Biochemist: The target is the ribonuclease P protein component from Myxococcota: MIEAPAIGSRQVRGGQRFARAFRLRRRADFLRVQGQGNRQHVRHFLVFIVRNPTSANLSAPRLGVTVTRKVGVAVVRNRIKRWVREAFRRCRTLVPPGIDMVWVAKRNAAETDYATIAKDMQRVCTQLQAPRGAHA

The starting binder is: SMPERYLAQLRALLEEEIRKYEEDPDDEEGHLRIYNRFGRVFDRLKAEGLSPEEEREMRELYQEQHRIIMKVLMGDEAQ

In silico complex, binder last:
Amino acid sequence: MIEAPAIGSRQVRGGQRFARAFRLRRRADFLRVQGQGNRQHVRHFLVFIVRNPTSANLSAPRLGVTVTRKVGVAVVRNRIKRWVREAFRRCRTLVPPGIDMVWVAKRNAAETDYATIAKDMQRVCTQLQAPRGAHA
Amino acid sequence: SMPERYLAQLRALLEEEIRKYEEDPDDEEGHLRIYNRFGRVFDRLKAEGLSPEEEREMRELYQEQHRIIMKVLMGDEAQ
């Protein structure tokens, strides 16, 4: 069952500490992930993914989300960001270690909802479990 | 050779994108179409056995194409 997260929940949650560990926060990391040419389209986002755990340090998967003013006002943009982050949190066990991904909203992301994002996130994360050069 | 044919296609697609950005930077769907076409050729080229020089040019072309698409997607926030 996929459910939109409640706005304003502020109780101490394992999810908050988890979200910090699972977020790309540095501009340099966003640029690195976006710049390697590994891209995938979903309905409302362009998705960039790095699959290269070149260090012995295989870390938990991380997510960056970009939603610019072209998409809507701040309330709308923050809601979309929270939806992407929550969908990722619910799918994170499907994502191999060492994966960084960045979701960049297209202008049409104003039309999205949580169910659409969650379905697309699950599809993206499931595809990451396929062997290199997956054909399906 | 196949790498040179693909590199020529990438150069042409980048030139097309540059012209489109100068003419109509706000046509996000049109820019994404060019970016997708570029990406398909890029993937084919990446699958070839490339010399270091070919790989360097491929990466430079991608970085320029990517810079433009990110300007399109981010709009004035790229100030």

Structural biologist: All structures and effects here are computed from structure predictions rather than measured.

Biochemist: Take G39A/I68V. The backbone of binder G39, in helix 2, hydrogen-bonds to target R39, while I68 has no lasting contact. Is this variant predicted to be a stronger binder?

Structural biologist: No, much weaker, with no reliable placement on the target. An added methyl may crowd target R39, but either swap could be responsible. The starting binder remains the working design.

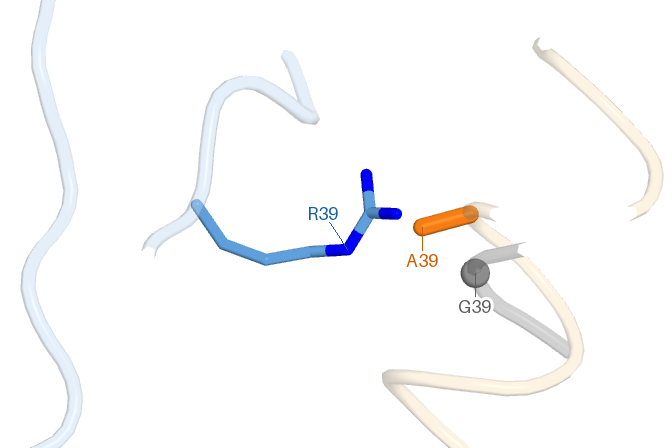
G39A beside target R39, overlaid on the earlier pose, with the old side chain gray, the new one orange and the target blue. These views use one predicted model apiece and draw its polar contacts as dashes; the text counts only contacts that most of the models share.

Biochemist: In N36D/K46Y/Y62W, binder N36 hydrogen-bonds to target H41, K46 to target N38, and Y62 to the target's G37 backbone. Can this design out-bind the working design in the model?

Structural biologist: No, it falls far short, and its position is uncertain. All those hydrogen-bonding groups change together, so the blame cannot be divided.

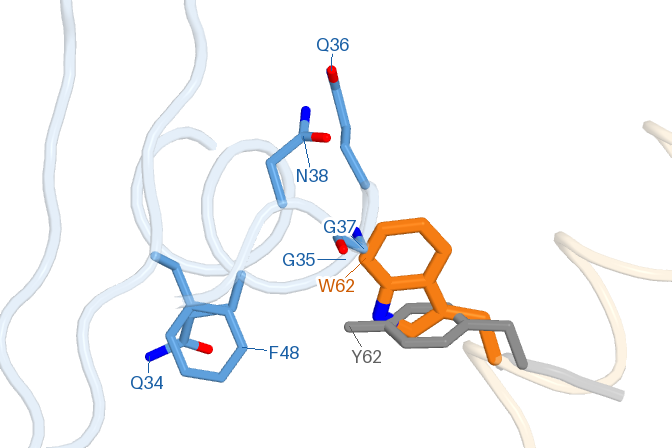
Y62W overlaid on the earlier pose, with target Q34 through N38 and F48.

Biochemist: Binder E28 forms a salt bridge with target K70 and hydrogen-bonds to the target's R107 backbone; L32 lies against target K106. What does E28M/L32R do to the predicted strength of the complex?

Structural biologist: It weakens it greatly, leaving no trustworthy arrangement. Removing an acid and adding a base probably suits this positively charged patch poorly.

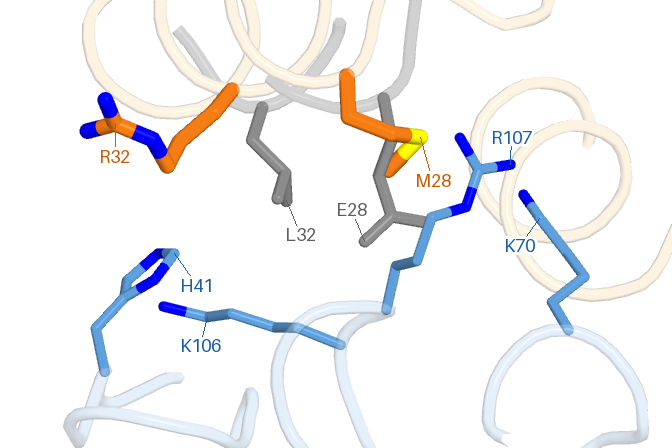
E28M/L32R overlaid on the earlier pose, with target H41, K70, K106 and R107.

Biochemist: Binder S51 sits in a loop, without regular target contact. Would you expect S51T to help engagement?

Structural biologist: No, it should hinder it severely, and the model cannot place the binder with confidence. The contacts don't explain this.

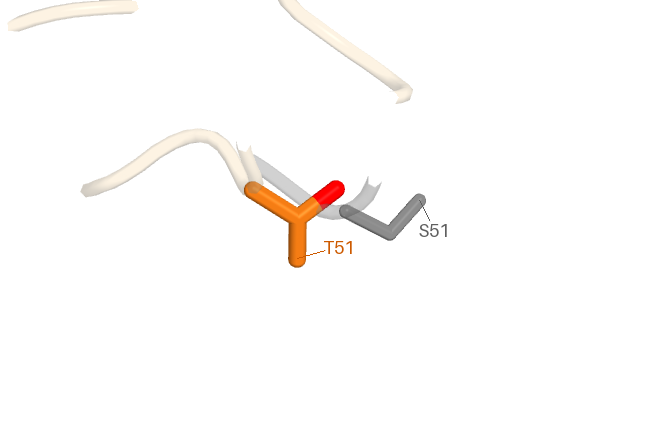
S51T overlaid on the earlier pose, with no target residue close enough to draw.

Biochemist: Binder H66, in helix 3, touches target Q34 and F48 and hydrogen-bonds to that glutamine's backbone. Loop residue D76 has no stable contact. Is H66V/D76P a stronger binder in the prediction?

Structural biologist: Yes, stronger, and it becomes the working design. V66 keeps both neighbors without the hydrogen bond, and P76 stays unengaged. Binder L32 and I69 now reach target L46, and binder M70 reaches target Q34, though binder Q63 and E77 lose hydrogen bonds. A nonpolar side chain may settle better against target F48, but the proline could also contribute.

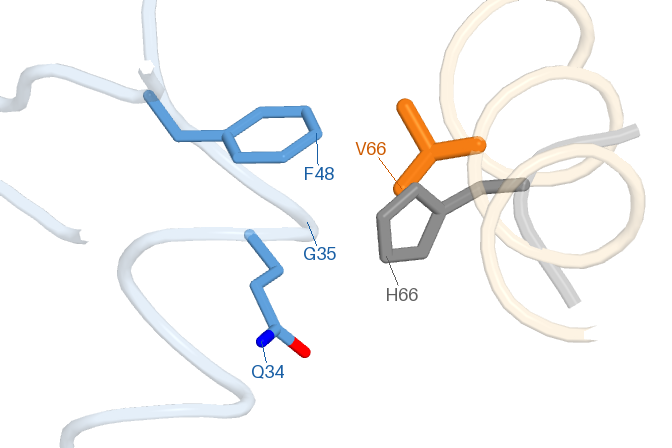
H66V with target Q34, G35 and F48.

Biochemist: Binder A47, in helix 2, makes no consistent contact. Can A47S out-bind the working design computationally?

Structural biologist: No, it ties, so alanine stays. Serine finds no steady partner either. Binder K46 loses its hydrogen bond to target N38, which suggests that bond is dispensable.

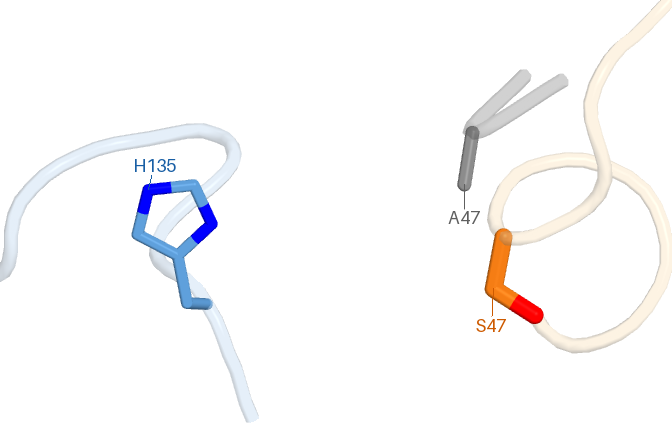
A47S with target H135.

Biochemist: Binder R40 grazes target R39, D43 forms a salt bridge with it, and K46 hydrogen-bonds to target N38. What does R40Q/D43G/K46Q do to the modelled complex?

Structural biologist: It weakens it sharply, and we keep none of it. Q40 and G43 make no lasting contact, and Q46 only brushes target N38. Target R39 loses the salt bridge and trades its hydrogen bond to binder G39 for one to binder Y35. Glycine may also loosen helix 2, though no swap is isolated.

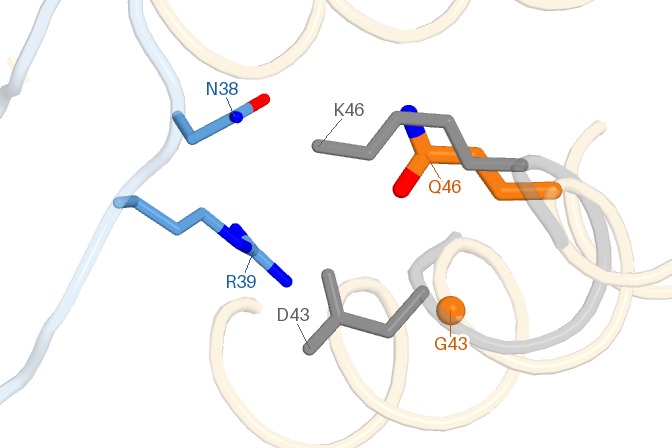
K46Q and D43G with target N38 and R39.

Biochemist: Consider G39A/Q63R. Binder G39 has its backbone bond to target R39, and Q63 skims target G35. Would you expect this to help?

Structural biologist: No, it should hinder engagement, so it is dropped. A39 rests against target R39, R63 finds no partner, and binder D43 loses its salt bridge. Both designs containing G39A fare worse, consistent with the methyl disturbing that arginine, though each carries another swap.

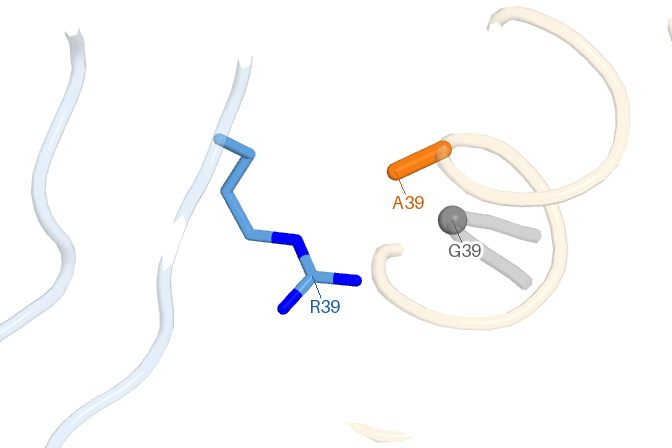
G39A with target R39.

Biochemist: Binder E17, in helix 1, has no steady contact, and M74, at the end of helix 3, lies against target T66 and T68. Is E17S/M74K predicted to bind more strongly?

Structural biologist: Yes, and both swaps join the working design. S17 stays unengaged, while K74 keeps target T68, loses target T66 and approaches the like charge of target R27. Those contacts don't explain the gain.

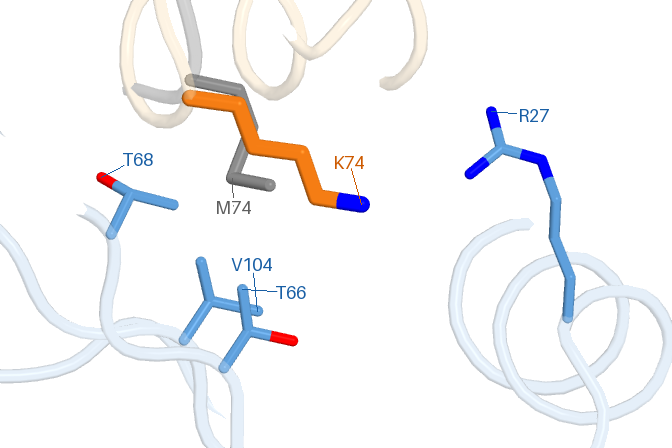
M74K with target R27, T66, T68 and V104.

Biochemist: Binder E28 holds target K70, K106 and R107, Y62 covers target G35 and G37, and G75 just reaches target K70. Can E28D/Y62L/G75W out-bind the working design in the model?

Structural biologist: No, it falls far short, with no dependable binding position. Aspartate may be too short for the salt bridge, leucine lacks a flat ring to lay over the glycines, and tryptophan adds bulk. Any of these could matter.

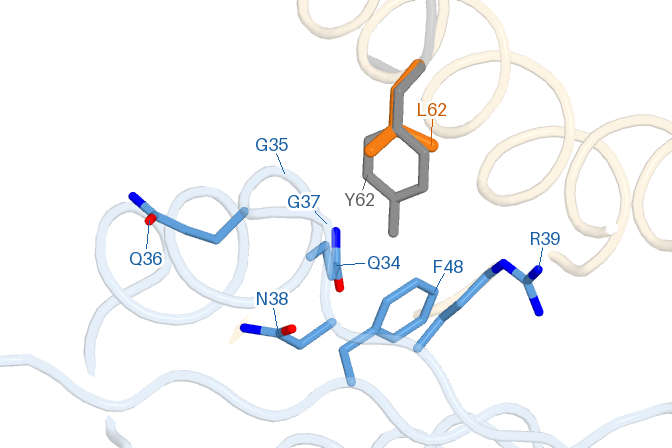
Y62L overlaid on the earlier pose, with target Q34 through R39 and F48.

Biochemist: Binder Y35, in helix 2, leans against target R39 and L46. What does Y35S do to the predicted complex?

Structural biologist: It strengthens it, giving a new working design. S35 hydrogen-bonds to target R39 and H41. Binder L32 and N36 gain contact with that histidine, and binder Y62 hydrogen-bonds to the target's G37 backbone, while binder G39 and D43 lose their bonds to target R39. A small hydroxyl side chain probably lets the helix settle against these polar strand residues.

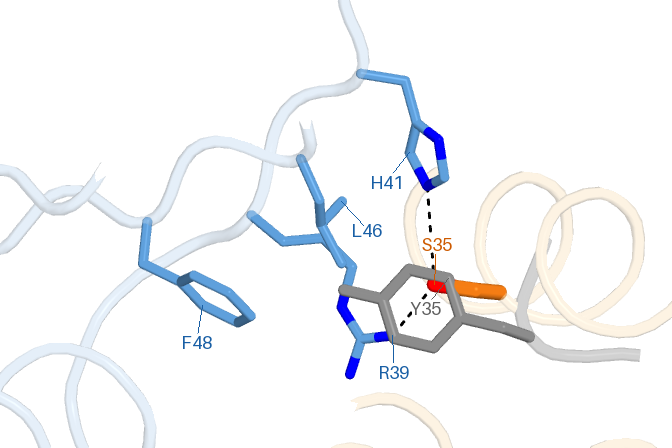
Y35S with target R39, H41, L46 and F48.

Biochemist: Binder S35 has those hydrogen bonds, V66 touches target Q34 and F48, and K74 touches target T68. Would you expect S35Y/V66L/K74M to help?

Structural biologist: No, predicted engagement seems unaffected, so the working design stands. Y35 and M74 recover their old contacts, binder G39 and D43 rejoin target R39, and L66 has the same neighbors as valine. Since serine alone beats tyrosine, leucine or methionine may be offsetting its loss.

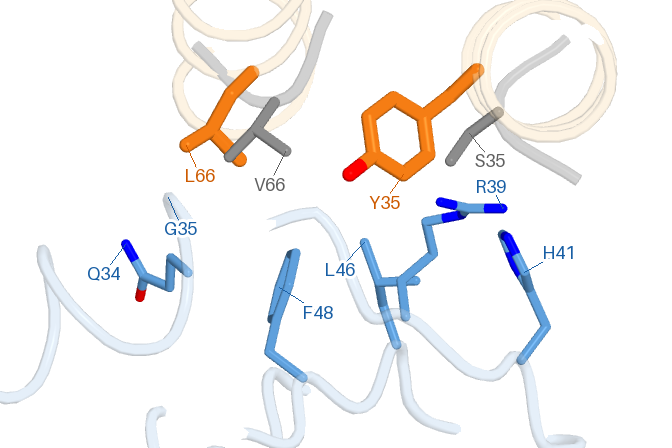
S35Y and V66L with target Q34, G35, R39, H41, L46 and F48.

Biochemist: Binder F38 grazes target R39, and Q65 hydrogen-bonds to it. Binder L73 nestles against target L46 and V104, its backbone bonded to target T68. Is F38Y/Q65N/L73Y a stronger binder, as modelled?

Structural biologist: No, far weaker, and its placement is unreliable. Tyrosine may overfill leucine's hydrophobic site, and asparagine may not reach the arginine, but the effects cannot be separated.

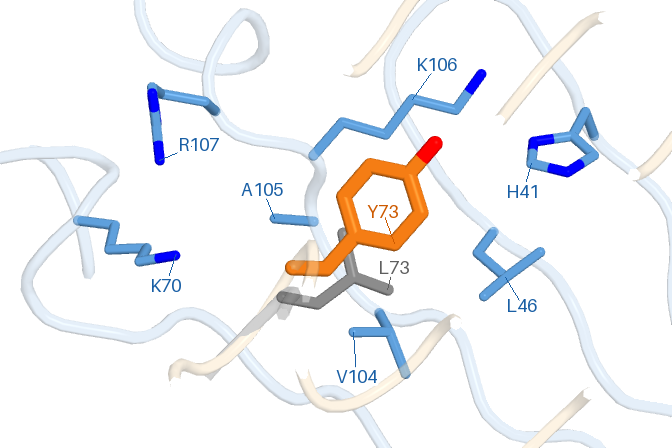
L73Y with target H41, L46, K70 and V104 through R107.

Biochemist: Binder E28 still pairs with target K70 beside K106 and R107, and binder Q65 bonds to target R39. Can E28R/Q65A out-bind the working design in the prediction?

Structural biologist: No, it falls well short and finds no convincing position. Arginine would put a positive charge among the target's basic residues, while alanine removes a hydrogen-bonding group.

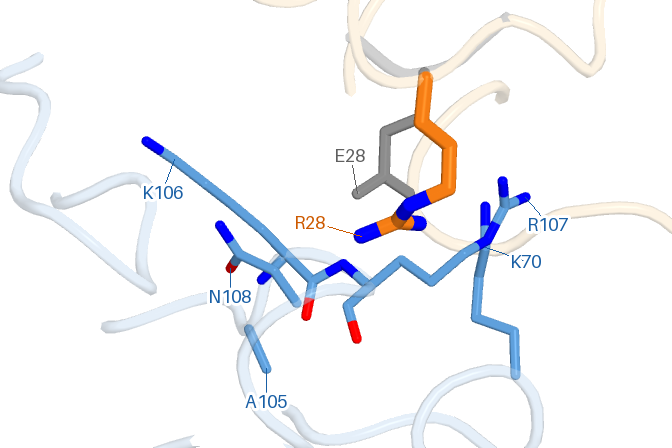
E28R overlaid on the earlier pose, with target K70 and A105 through N108.

Biochemist: What does Q65A alone, replacing that partner of target R39, do to the computed strength?

Structural biologist: It weakens it, so glutamine stays. A65 scarcely reaches the arginine, and binder S35 loses its bonds to target R39 and H41, suggesting that Q65 steadies this polar network. The loss is smaller than with E28R/Q65A, so the charge reversal appears to do harm of its own.

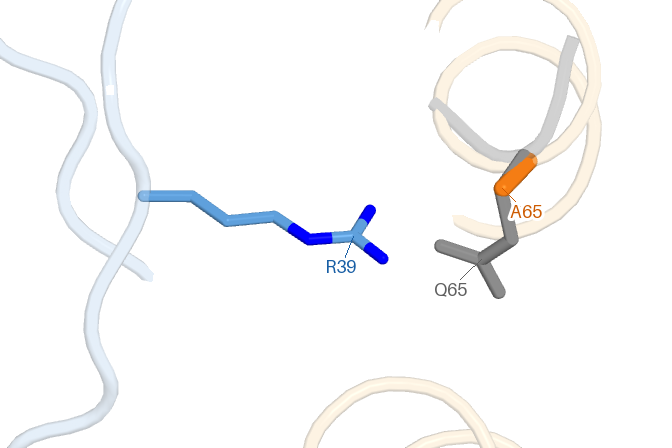
Q65A with target R39.

Biochemist: Binder Y62 hydrogen-bonds to the target backbone at Q34 and G37, and binder I69 contacts target L46. Would you expect Y62F/I69K to help?

Structural biologist: No, it should hinder engagement badly, with no credible arrangement emerging. Phenylalanine lacks the hydroxyl for those bonds, and lysine brings charge to a hydrophobic contact. Either could be costly.

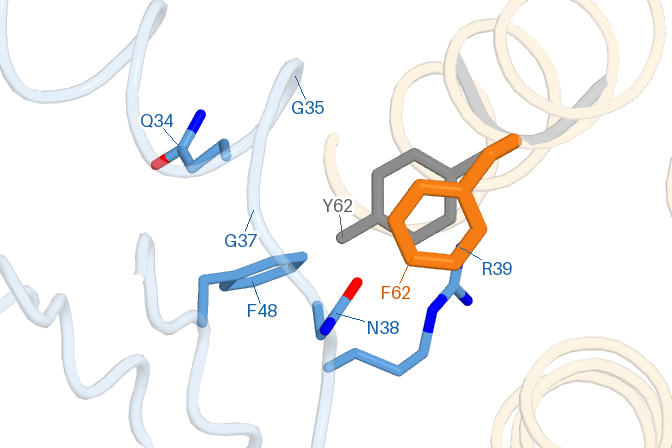
Y62F overlaid on the earlier pose, with target Q34, G35, G37, N38, R39 and F48.

Biochemist: Binder D26 brushes target R107, and F42 brushes target N38. Binder N36 lies against target H41, hydrogen-bonding through its backbone. Is D26E/N36K/F42Q predicted to be a stronger binder?

Structural biologist: Yes, stronger, and all three are kept. E26 and Q42 have no regular contacts, while K36 rests against target H41 without the hydrogen bond. Lysine's long chain may suit that ring, but no contact is gained, so the cause is unclear.

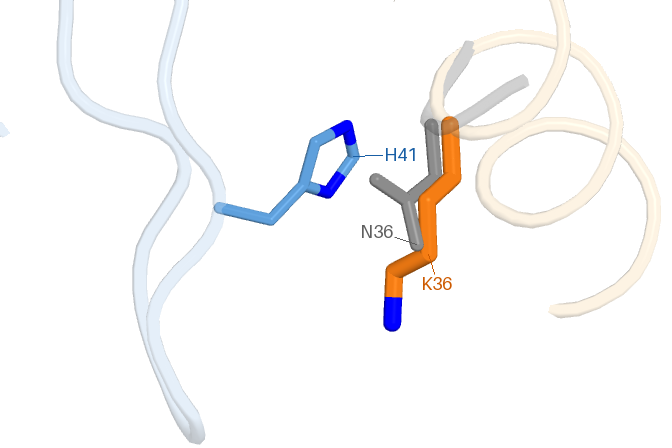
N36K with target H41.

Biochemist: Which design is best overall?

Structural biologist: That one, carrying E17S/D26E/Y35S/N36K/F42Q/H66V/M74K/D76P. It is predicted to bind far better than the start, with a confidently modelled interface: SMPERYLAQLRALLEESIRKYEEDPEDEEGHLRISKRFGRVQDRLKAEGLSPEEEREMRELYQEQVRIIMKVLKGPEAQ

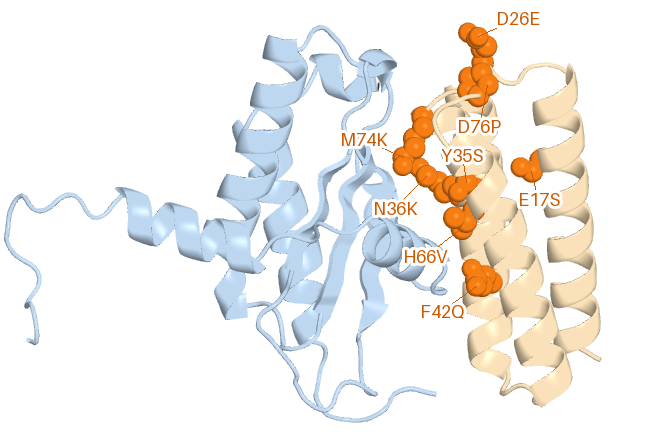
The whole final complex, with the target pale blue, the binder pale orange and side chains that differ from the start as orange spheres.

Biochemist: What does this target want from a binder?

Structural biologist: The predictions favor a nonpolar helix 3 face with polar anchors around it. Binder V66, I69, M70 and L73 cover target F48, L46 and V104, and leucine also seems acceptable at 66. The backbones of binder V72 and L73 bond to target K70 and T68.

For anchors, they favor glutamate at binder 28, against target K70, K106 and R107, and tyrosine at binder 62, over target G35 and G37. Serine at binder 35 and glutamine at 65 hydrogen-bond to target R39, with the serine also reaching target H41. Those two have the clearest support, since each is changed alone.

The predictions disfavor positive charge at binder 28, alanine at 65 and threonine at 51. With less certainty, because the swaps come in groups, they also argue against enlarging binder G39, replacing Y62, or putting charge at 69 or an aromatic ring at 73.